# Mutating a nanobody against a nuclear transport factor 2 family protein

The target is a nuclear transport factor 2 family protein from Cellvibrionales.

Target sequence: MNTEFVEAYYQTYNSEDPVALSQFYHDDVELSSSQGTQVGVDSILDTYRYLISIFNDQMTPEKITIKGDQVEVMISDRFTAKVNVDDFMGMALAAGDSFTLKLRGIYTVVDEKFKTIVIEQVE

Starting nanobody, numbered sequentially along the chain: EVQLQASGGGFVQPGGSLRLSCAASGSTLSTKPVGWFRQAPGKEREFVSAILVYGGGTSYYADSVKGRFTISRDNSKNTVYLQMNSLRAEDTATYYCAPKLNPYMPIPDKYWGQGTQVTVSS

Modelled complex:
């Protein structure tokens, strides 16, 4: 596993292709964040499908650090609304509006697939 | 303005059951992922359960509640429920419902309403 593998993951993520994206995850992958832990590739893809139905979500890896089977990535994650977003919890974005989150991703790779993922927001 | 409101909390003995409701006015819940969260005094808010949109409304749970809690959606009533069985003292908390966004997208502070208190005590 190398930098090109990690870059291919983000390129696939950015392509909005859930079938291609699924190939990067173990079936029992665990994704953890401040919003809790999701287990299983189907759970992750269900959330991804919802997100890309309302946002263009572009992740840019800014720094990739590989230590054995563990990868740390500093990510610039830009969201652009595909539609007017004002109907869920009062989030008011016009189509075309965008915002960016800075994230840290910590991944464990087993057999060229992600087994665990931890996502943290960085100020 | 926040339109999701959690209700149905109360006082219950260990081993008892409660059903919480998450309702919206002026907004349709059938097309939105919804999550339950809880916060005990002196602790940070933690994830409890979520019901998603695709795949027939896939549900998932924190390990601490798996097997005891069941999340469900009733689109005819525009309501998401959390059925809590086999309640324990450690389940005592204020429970909130909120949109379940992508795991790395934060839920802005303004969406956390008053919540509903669940107290499990003998």
């Amino acid at each position: 596993m190398n930098t090109e593998f990690v870059e291919a993951y983000y390129q696939t993520y950015n392509s909005e292709d859930p079938v291609a994206l699924s190939q990067f995850y173990h079936d029992d992958v665990e994704l953890s964040s401040s919003q809790g832990t999701q287990v299983g590739v189907d759970s992750i893809l269900d959330t991804y499908r919802y997100l890309i139905s309302i946002f263009n979500d572009q992740m840019t890896p800014e720094k990739i650090t590989i230590k054995g089977d563990q990868v740390e990535v500093m990510i610039s994650d830009r969201f652009t609304a595909k539609v007017n977003v004002d109907d869920f919890m009062g989030m008011a974005l016009a189509a075309g509006d965008s915002f960016t989150l800075k994230l840290r991703g910590i991944y464990t790779v087993v057999d060229e697939k992600f087994k665990t993922i931890v996502i943290e927001q960085v100020e | 303005e926040v339109q999701l409101q959690a209700s149905g909390g109360g006082f219950v003995q260990p081993g008892g059951s409660l059903r919480l409701s998450c309702a919206a006015s002026g907004s349709t819940l059938s097309t939105k992922p919804v999550g339950w969260f809880r916060q005990a005094p002196g602790k940070e808010r933690e994830f409890v359960s979520a019901i998603l949109v695709y795949g027939g409304g896939t549900s998932y749970y924190a390990d601490s509640v798996k097997g005891r809690f069941t999340i469900s959606r009733d689109n005819s009533k525009n309501t998401v429920y959390l059925q809590m069985n086999s309640l324990r003292a450690e389940d005592t908390a204020t429970y909130y419902c909120a949109p379940k966004l992508n795991p790395y997208m934060p839920i802005p502070d303004k969406y956390w309403g008053q919540g509903t208190q669940v107290t499990v005590s003998s």

All structures and binding outcomes here are computed predictions, not measurements.

1. The first variant combines P33S in CDR1 with Y104F in CDR3. The binder's Pro33 rests on target Tyr50, while Tyr104 lies among target Tyr13, Met59, Leu103 and Ile119. The pair ranks lower than the starting design, which remains the current lead. No reliable binding pose emerges, and the effect of losing the proline ring cannot be separated from that of losing the tyrosine hydroxyl.

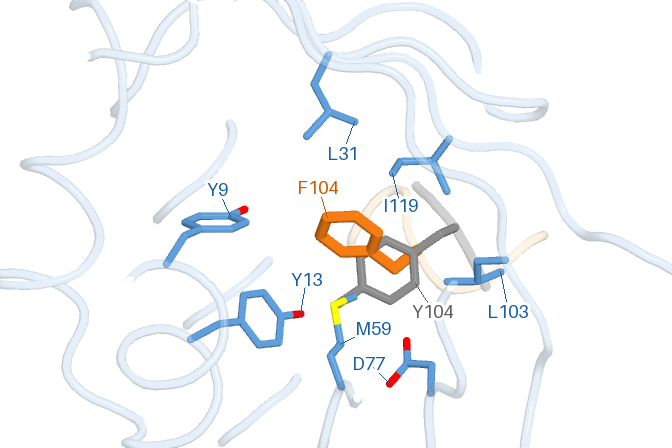
Y104F among target Tyr13, Met59, Leu103 and Ile119, with the old side chain gray, the new one orange and target residues blue. Only one of the repeated predictions is pictured each time, with dashes for its possible hydrogen bonds; only those that persist from model to model count as bonds in the text.

2. Y54F removes the hydroxyl from a CDR2 tyrosine that lies against Asp46, Arg49 and Tyr50 on a target helix and hydrogen-bonds to Asp46 through its own backbone. This variant ranks lower, and its placement on the target is uncertain. Phenylalanine retains both ring and backbone, so the original contacts do not explain the drop.

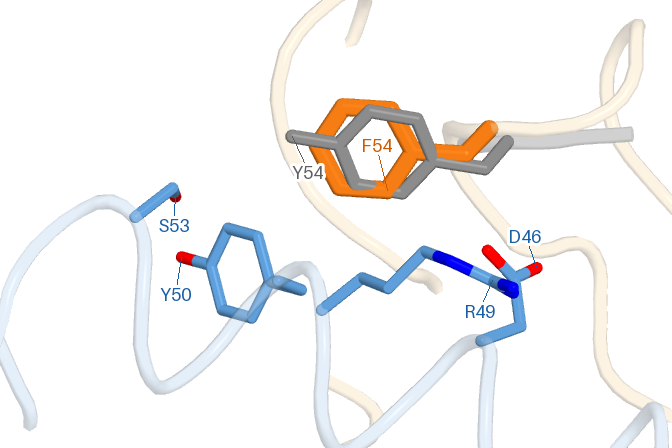
Y54F beside target Asp46, Arg49, Tyr50 and Ser53.

3. Y104T puts a small, branched side chain where the binder's tyrosine reaches target Tyr13, Met59, Leu103 and Ile119. It ranks lower than the current lead. There is no dependable pose to inspect, but threonine is probably too short to cover this largely hydrophobic patch.

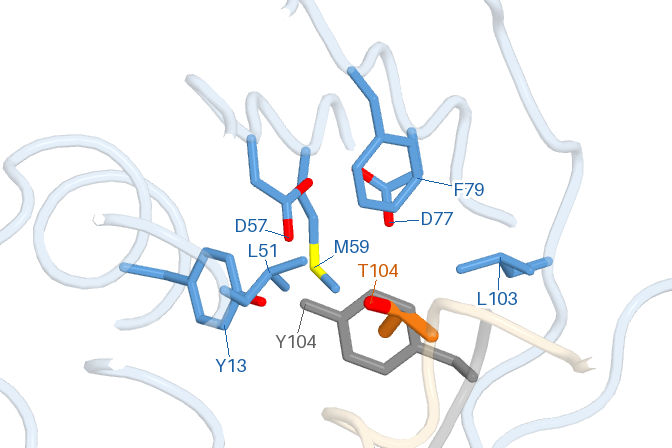
Y104T with target Tyr13, Leu51, Met59, Phe79 and Leu103.

4. P99Y and Y111I alter opposite ends of CDR3. Pro99 has no persistent contact with the target, whereas Tyr111 leans on target Met89 and hydrogen-bonds to its backbone. Together they rank lower, with no well-defined complex. Isoleucine cannot make a side-chain hydrogen bond, and replacing the proline may reshape the base of the loop, so either could be responsible.

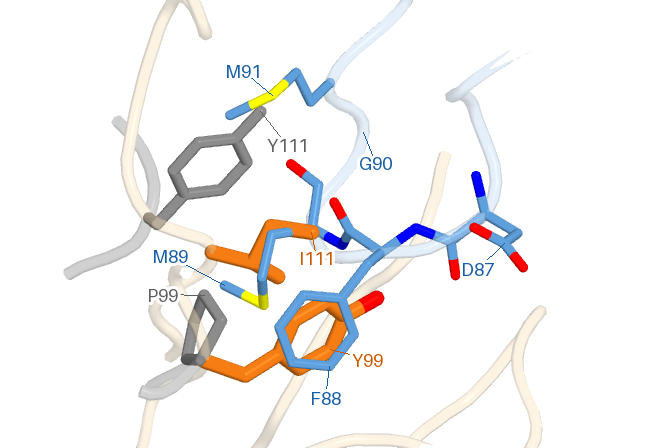
Y111I and P99Y, laid onto the earlier design's pose, near target Asp87 through Met91.

5. Also in CDR3, L101F enlarges a leucine that touches target Phe88, and P106S replaces a proline that meets target Gln121. The result ranks lower and cannot be placed with confidence. Crowding near Phe88 and a floppier loop are both plausible, though neither mutation is tested alone.

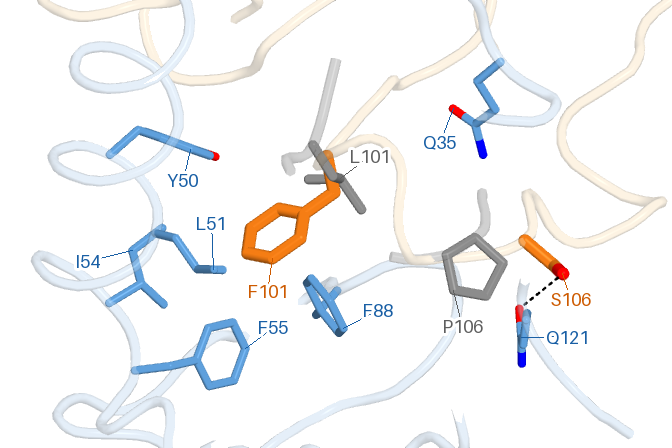
L101F and P106S with target Gln35, Tyr50, Phe88 and Gln121.

6. Y54F returns, now with N102D. The binder's Tyr54 contacts target Asp46, Arg49 and Tyr50, and its CDR3 Asn102 touches target Leu51 while making a backbone hydrogen bond to target Gln35. This combination ranks lower, leaving the binding mode unresolved. A carboxylate beside Leu51 could be costly to bury, but Y54F already ranks lower alone, so the aspartate's share is unknown.

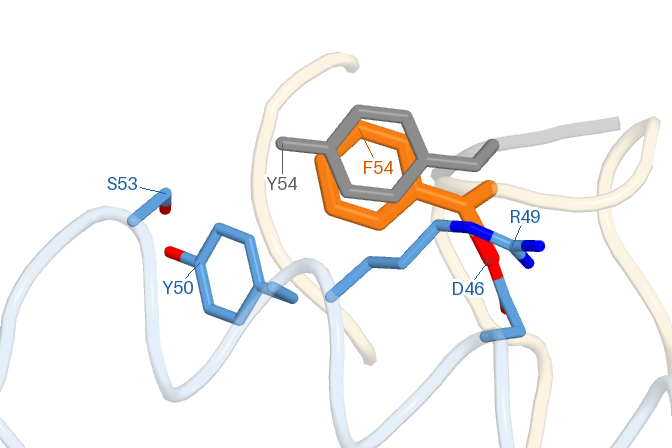
Y54F, one of the paired mutations, near target Asp46, Arg49, Tyr50 and Ser53.

7. T58S takes a methyl group from a CDR2 threonine that only grazes target Asp46. The ranking is essentially unchanged, and the mutation is not carried forward. Serine makes the same glancing contact, suggesting that the methyl does little in this pose.

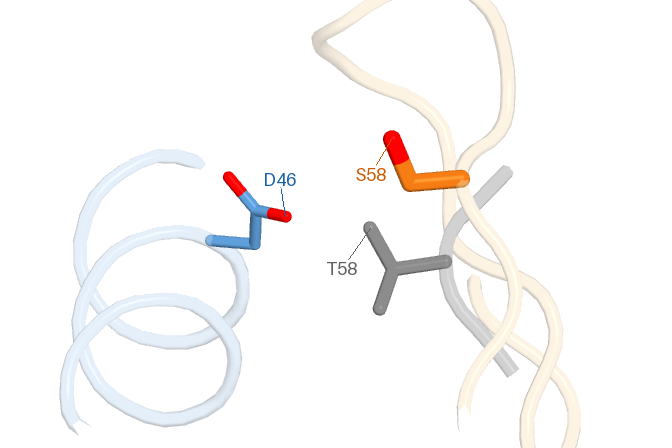
T58S next to target Asp46.

8. K32Y is paired with N102I. Lys32 in CDR1 just brushes target Tyr50 and Asp87, and Asn102 sits against target Leu51 with its backbone bonded to target Gln35. The variant ranks higher and becomes the current lead. Tyr32 only skims Tyr50, but Ile102 nestles among target Leu51, Phe79 and Phe88. Elsewhere, binder Leu101 reaches Tyr50 and binder Lys110 forms a salt bridge with Asp87, while the binder's Pro103, Tyr104 and Met105 give up contacts with target Leu31, Met59 and Phe79, respectively. Exchanging a polar amide for a hydrocarbon in such greasy surroundings is an attractive explanation, although the gain belongs to the pair.

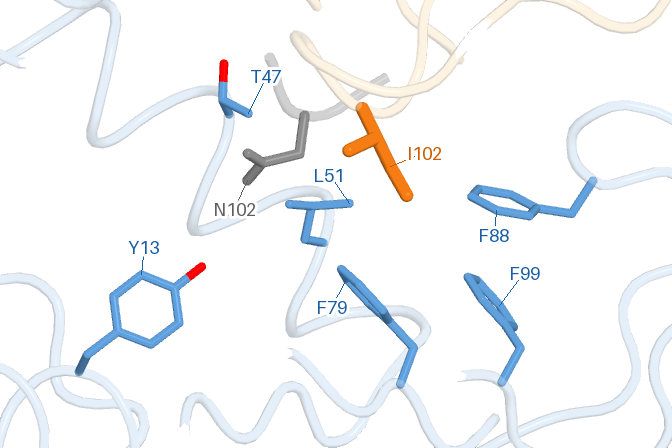
N102I among target Thr47, Leu51, Phe79, Phe88 and Phe99.

9. P33N substitutes a polar amide for the CDR1 proline that rests on target Tyr50. It ranks far lower than the current lead, and no trustworthy pose results. Proline both restrains the backbone and offers a nonpolar face to an aromatic ring, and asparagine probably does neither job well.

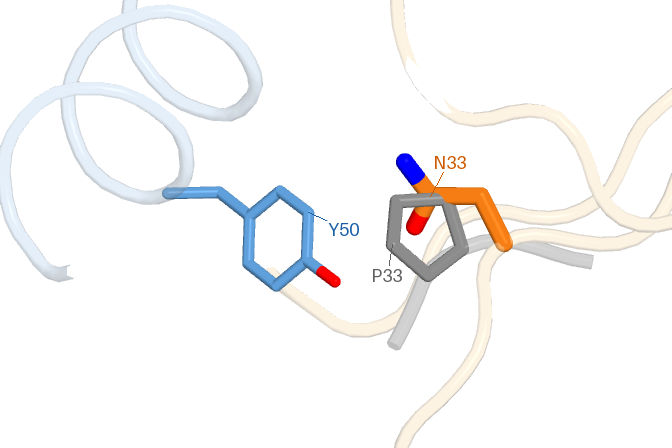
P33N beside target Tyr50.

10. K100L changes a lysine near the start of CDR3 that lies against Gln35 in a target loop. This variant ranks far higher and takes over as the current lead, retaining K32Y and N102I. Leu100 still contacts Gln35, so the differences appear around it. Binder Tyr60 gains a hydrogen bond to the Gln35 backbone, Tyr32 settles onto target Tyr50, and Glu1 meets target Asp87. Some packing is lost, including that of binder Leu52 on target Asp46 and binder Ile102 on target Leu51. Leucine likely supplies lysine's aliphatic contact without the cost of partly burying a charge, letting the nanobody seat differently.

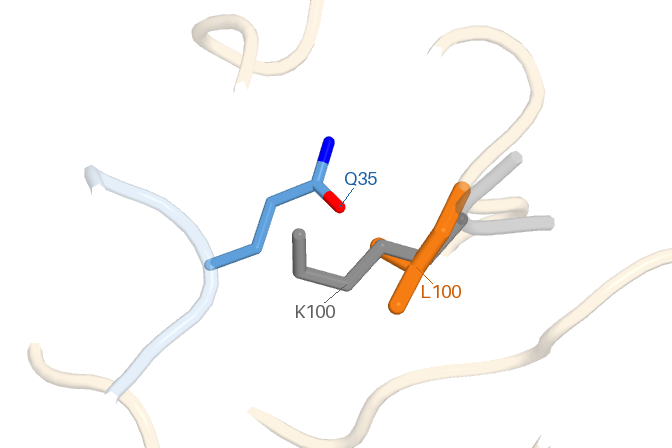
K100L against target Gln35.

11. Y54F is now made in this background, where binder Tyr54 still touches target Asp46, Arg49 and Tyr50 but lacks its earlier backbone hydrogen bond. It ranks about level with the current lead and is not kept. Phe54 contacts the same residues, so the hydroxyl appears dispensable here. The contrast with variant 2 suggests that a mutation's cost depends on the rest of the interface.

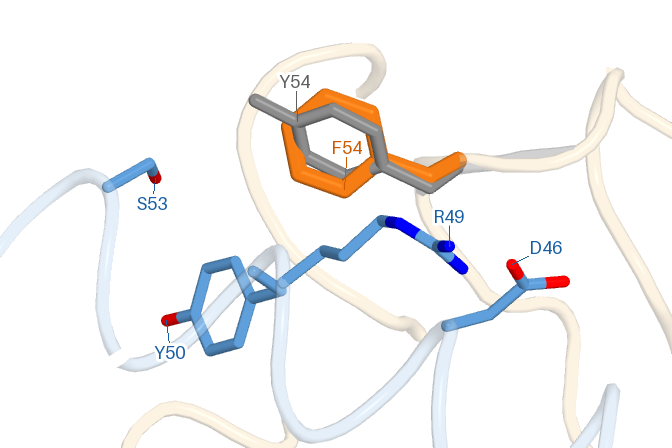
Y54F alongside target Asp46, Arg49, Tyr50 and Ser53.

12. L100T swaps the binder leucine on target Gln35 for a shorter, polar, beta-branched residue. The variant ranks much lower. Thr100 still touches Gln35, and CDR2 gains contacts with target Asp46. However, binder Leu101 loses its backbone hydrogen bond to target Tyr50, and Ile102 parts from the target's Met89 and Leu101. Position 100 seems to help set the neighbouring CDR3 residues in place, and simply being uncharged is apparently not enough.

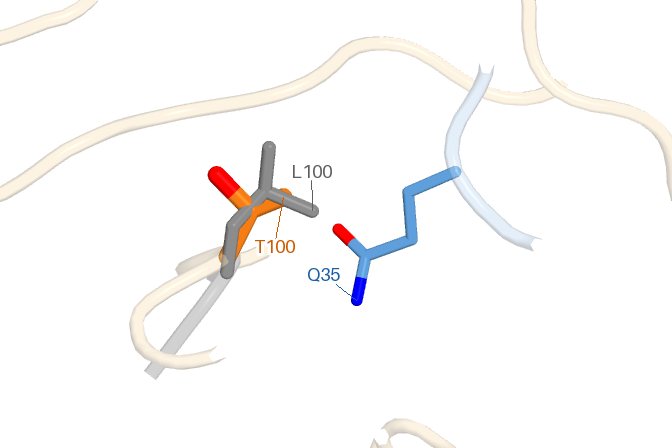
L100T beside target Gln35.

13. P33A leaves only a methyl where the binder's proline ring meets target Tyr50. It ranks far lower, without a convincing pose. Since nonpolar alanine fares poorly just as asparagine does, the likely requirement is proline's own ring shape or backbone restraint.

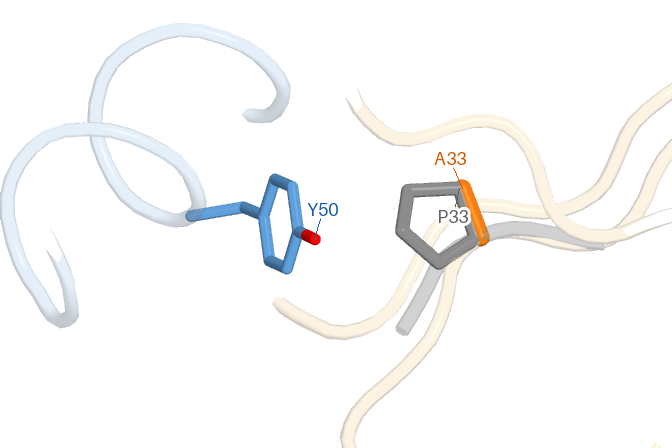
P33A, laid onto the earlier design's pose, next to target Tyr50.

14. Y54N and L100M replace, respectively, the CDR2 ring lying on target Asp46, Arg49 and Tyr50 and the CDR3 leucine on target Gln35. The rank hardly moves, and the current lead stays. Asn54 retains only a faint contact with Asp46, while Met100 keeps the packing on Gln35. Unless the two effects cancel, the ring at 54 is not needed in this background and methionine is a reasonable stand-in for leucine.

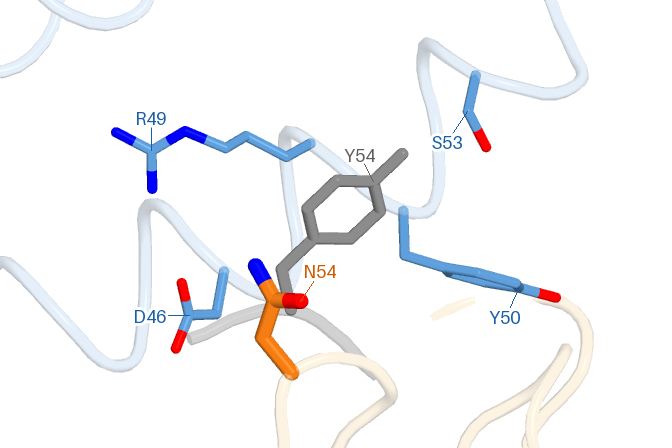
Y54N with target Asp46, Arg49, Tyr50 and Ser53.

15. T58K comes with Y104W. In the current lead, Thr58 touches target Ser43 and hydrogen-bonds to Asp46, while Tyr104 fits against target Leu31, Ser33, Thr47 and Ile119, its backbone bonded to Ser34 and Gln35. The double mutant ranks much lower. Lys58 forms a salt bridge with target Asp42, and Trp104 contacts target Leu51, Met59, Phe79, Leu103 and Ile119 and hydrogen-bonds to Asp77. These look appealing, but the earlier hydrogen bonds at both positions are gone, as is the packing of binder Phe47 on Gln35 and binder Val53 on target Tyr50. One or both larger side chains may win new partners at the expense of the overall fit.

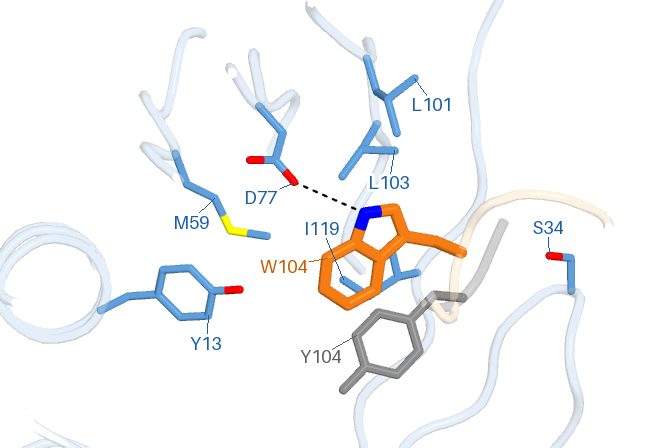
Y104W among target Ser34, Met59, Asp77, Leu103 and Ile119.

16. L100Y introduces an aromatic ring where the binder's leucine meets target Gln35. This ranks far lower than the current lead. The pose shifts, leaving Tyr100 in only marginal contact with target Gln35, Gly36, Thr37 and Met89. Binder Pro103 picks up target Leu31 and Ser33, but the hydrogen bonds from binder Tyr60 to Gln35 and from binder Leu101 to target Tyr50 disappear. The rigid ring is probably too bulky for a space that accepts leucine or methionine.

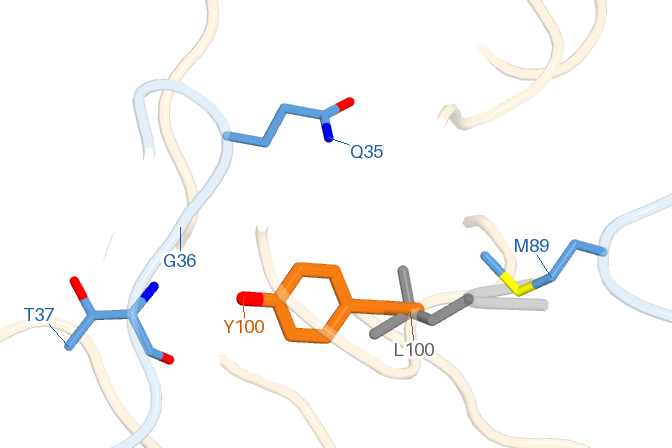
L100Y near target Gln35, Gly36, Thr37 and Met89.

17. Y32V shrinks the CDR1 tyrosine lying on target Tyr50, and L52R puts a charge on the CDR2 position that touches target Ser43. The pair ranks far lower. Arg52 hydrogen-bonds to target Gln38 and Ser43, but Val32 finds no lasting contact, and the binder's Thr58 and Tyr54 lose their packing on target Ser43 and Arg49, respectively. The cause could be lost aromatic contact, arginine disturbing CDR2, or both.

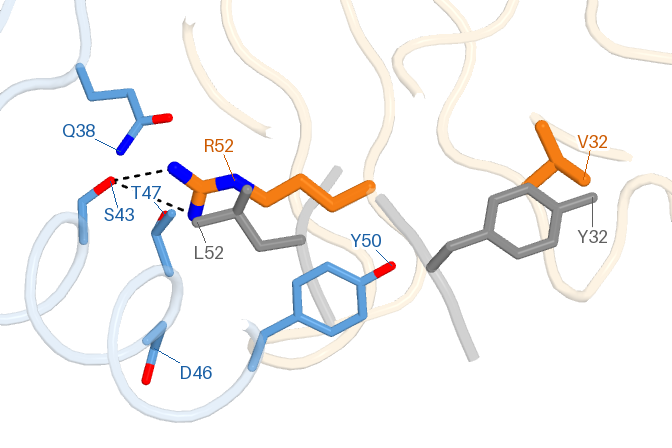
L52R and Y32V with target Gln38, Ser43, Asp46, Thr47 and Tyr50.

The best design overall is variant 10, carrying K32Y, K100L and N102I. It ranks far higher than the starting nanobody, and its interface is predicted with confidence.

Final sequence: EVQLQASGGGFVQPGGSLRLSCAASGSTLSTYPVGWFRQAPGKEREFVSAILVYGGGTSYYADSVKGRFTISRDNSKNTVYLQMNSLRAEDTATYYCAPLLIPYMPIPDKYWGQGTQVTVSS

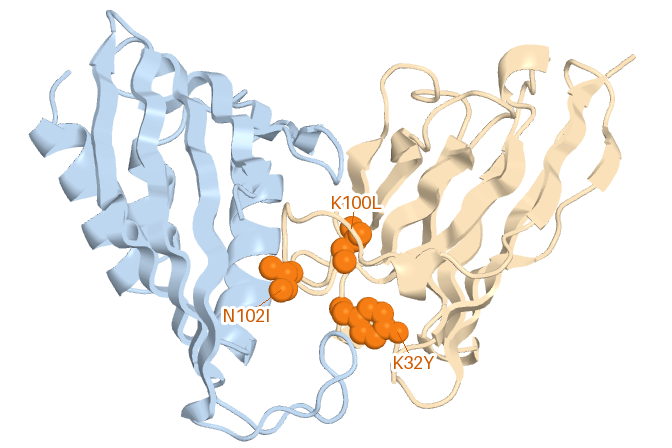
The whole final complex, with the target pale blue, the binder pale orange and the side chains changed by K32Y, K100L and N102I as orange spheres.

Against this target, the predictions favor a CDR3 whose backbone at 102, 104 and 105 hydrogen-bonds to the target's Ser34–Gln35 loop while its side chains cover the nearby hydrophobic surface. Binder position 100 is best served by a medium-sized nonpolar residue, leucine or probably methionine, rather than lysine, threonine or tyrosine. Isoleucine at 102, facing target Phe88, Met89, Phe99 and Leu101, is favored jointly with tyrosine at 32 on target Tyr50. Binder Pro33, also on Tyr50, is worth keeping, as is Tyr104, although only its change to threonine is tested alone.

Binder position 54 appears tolerant once the three mutations are in place. The predictions give no support to placing long, positively charged side chains at 52 or 58, though each is tried only with another mutation. In these models, a new salt bridge or hydrogen bond does not make up for disturbing the fit around target Gln35 and Tyr50.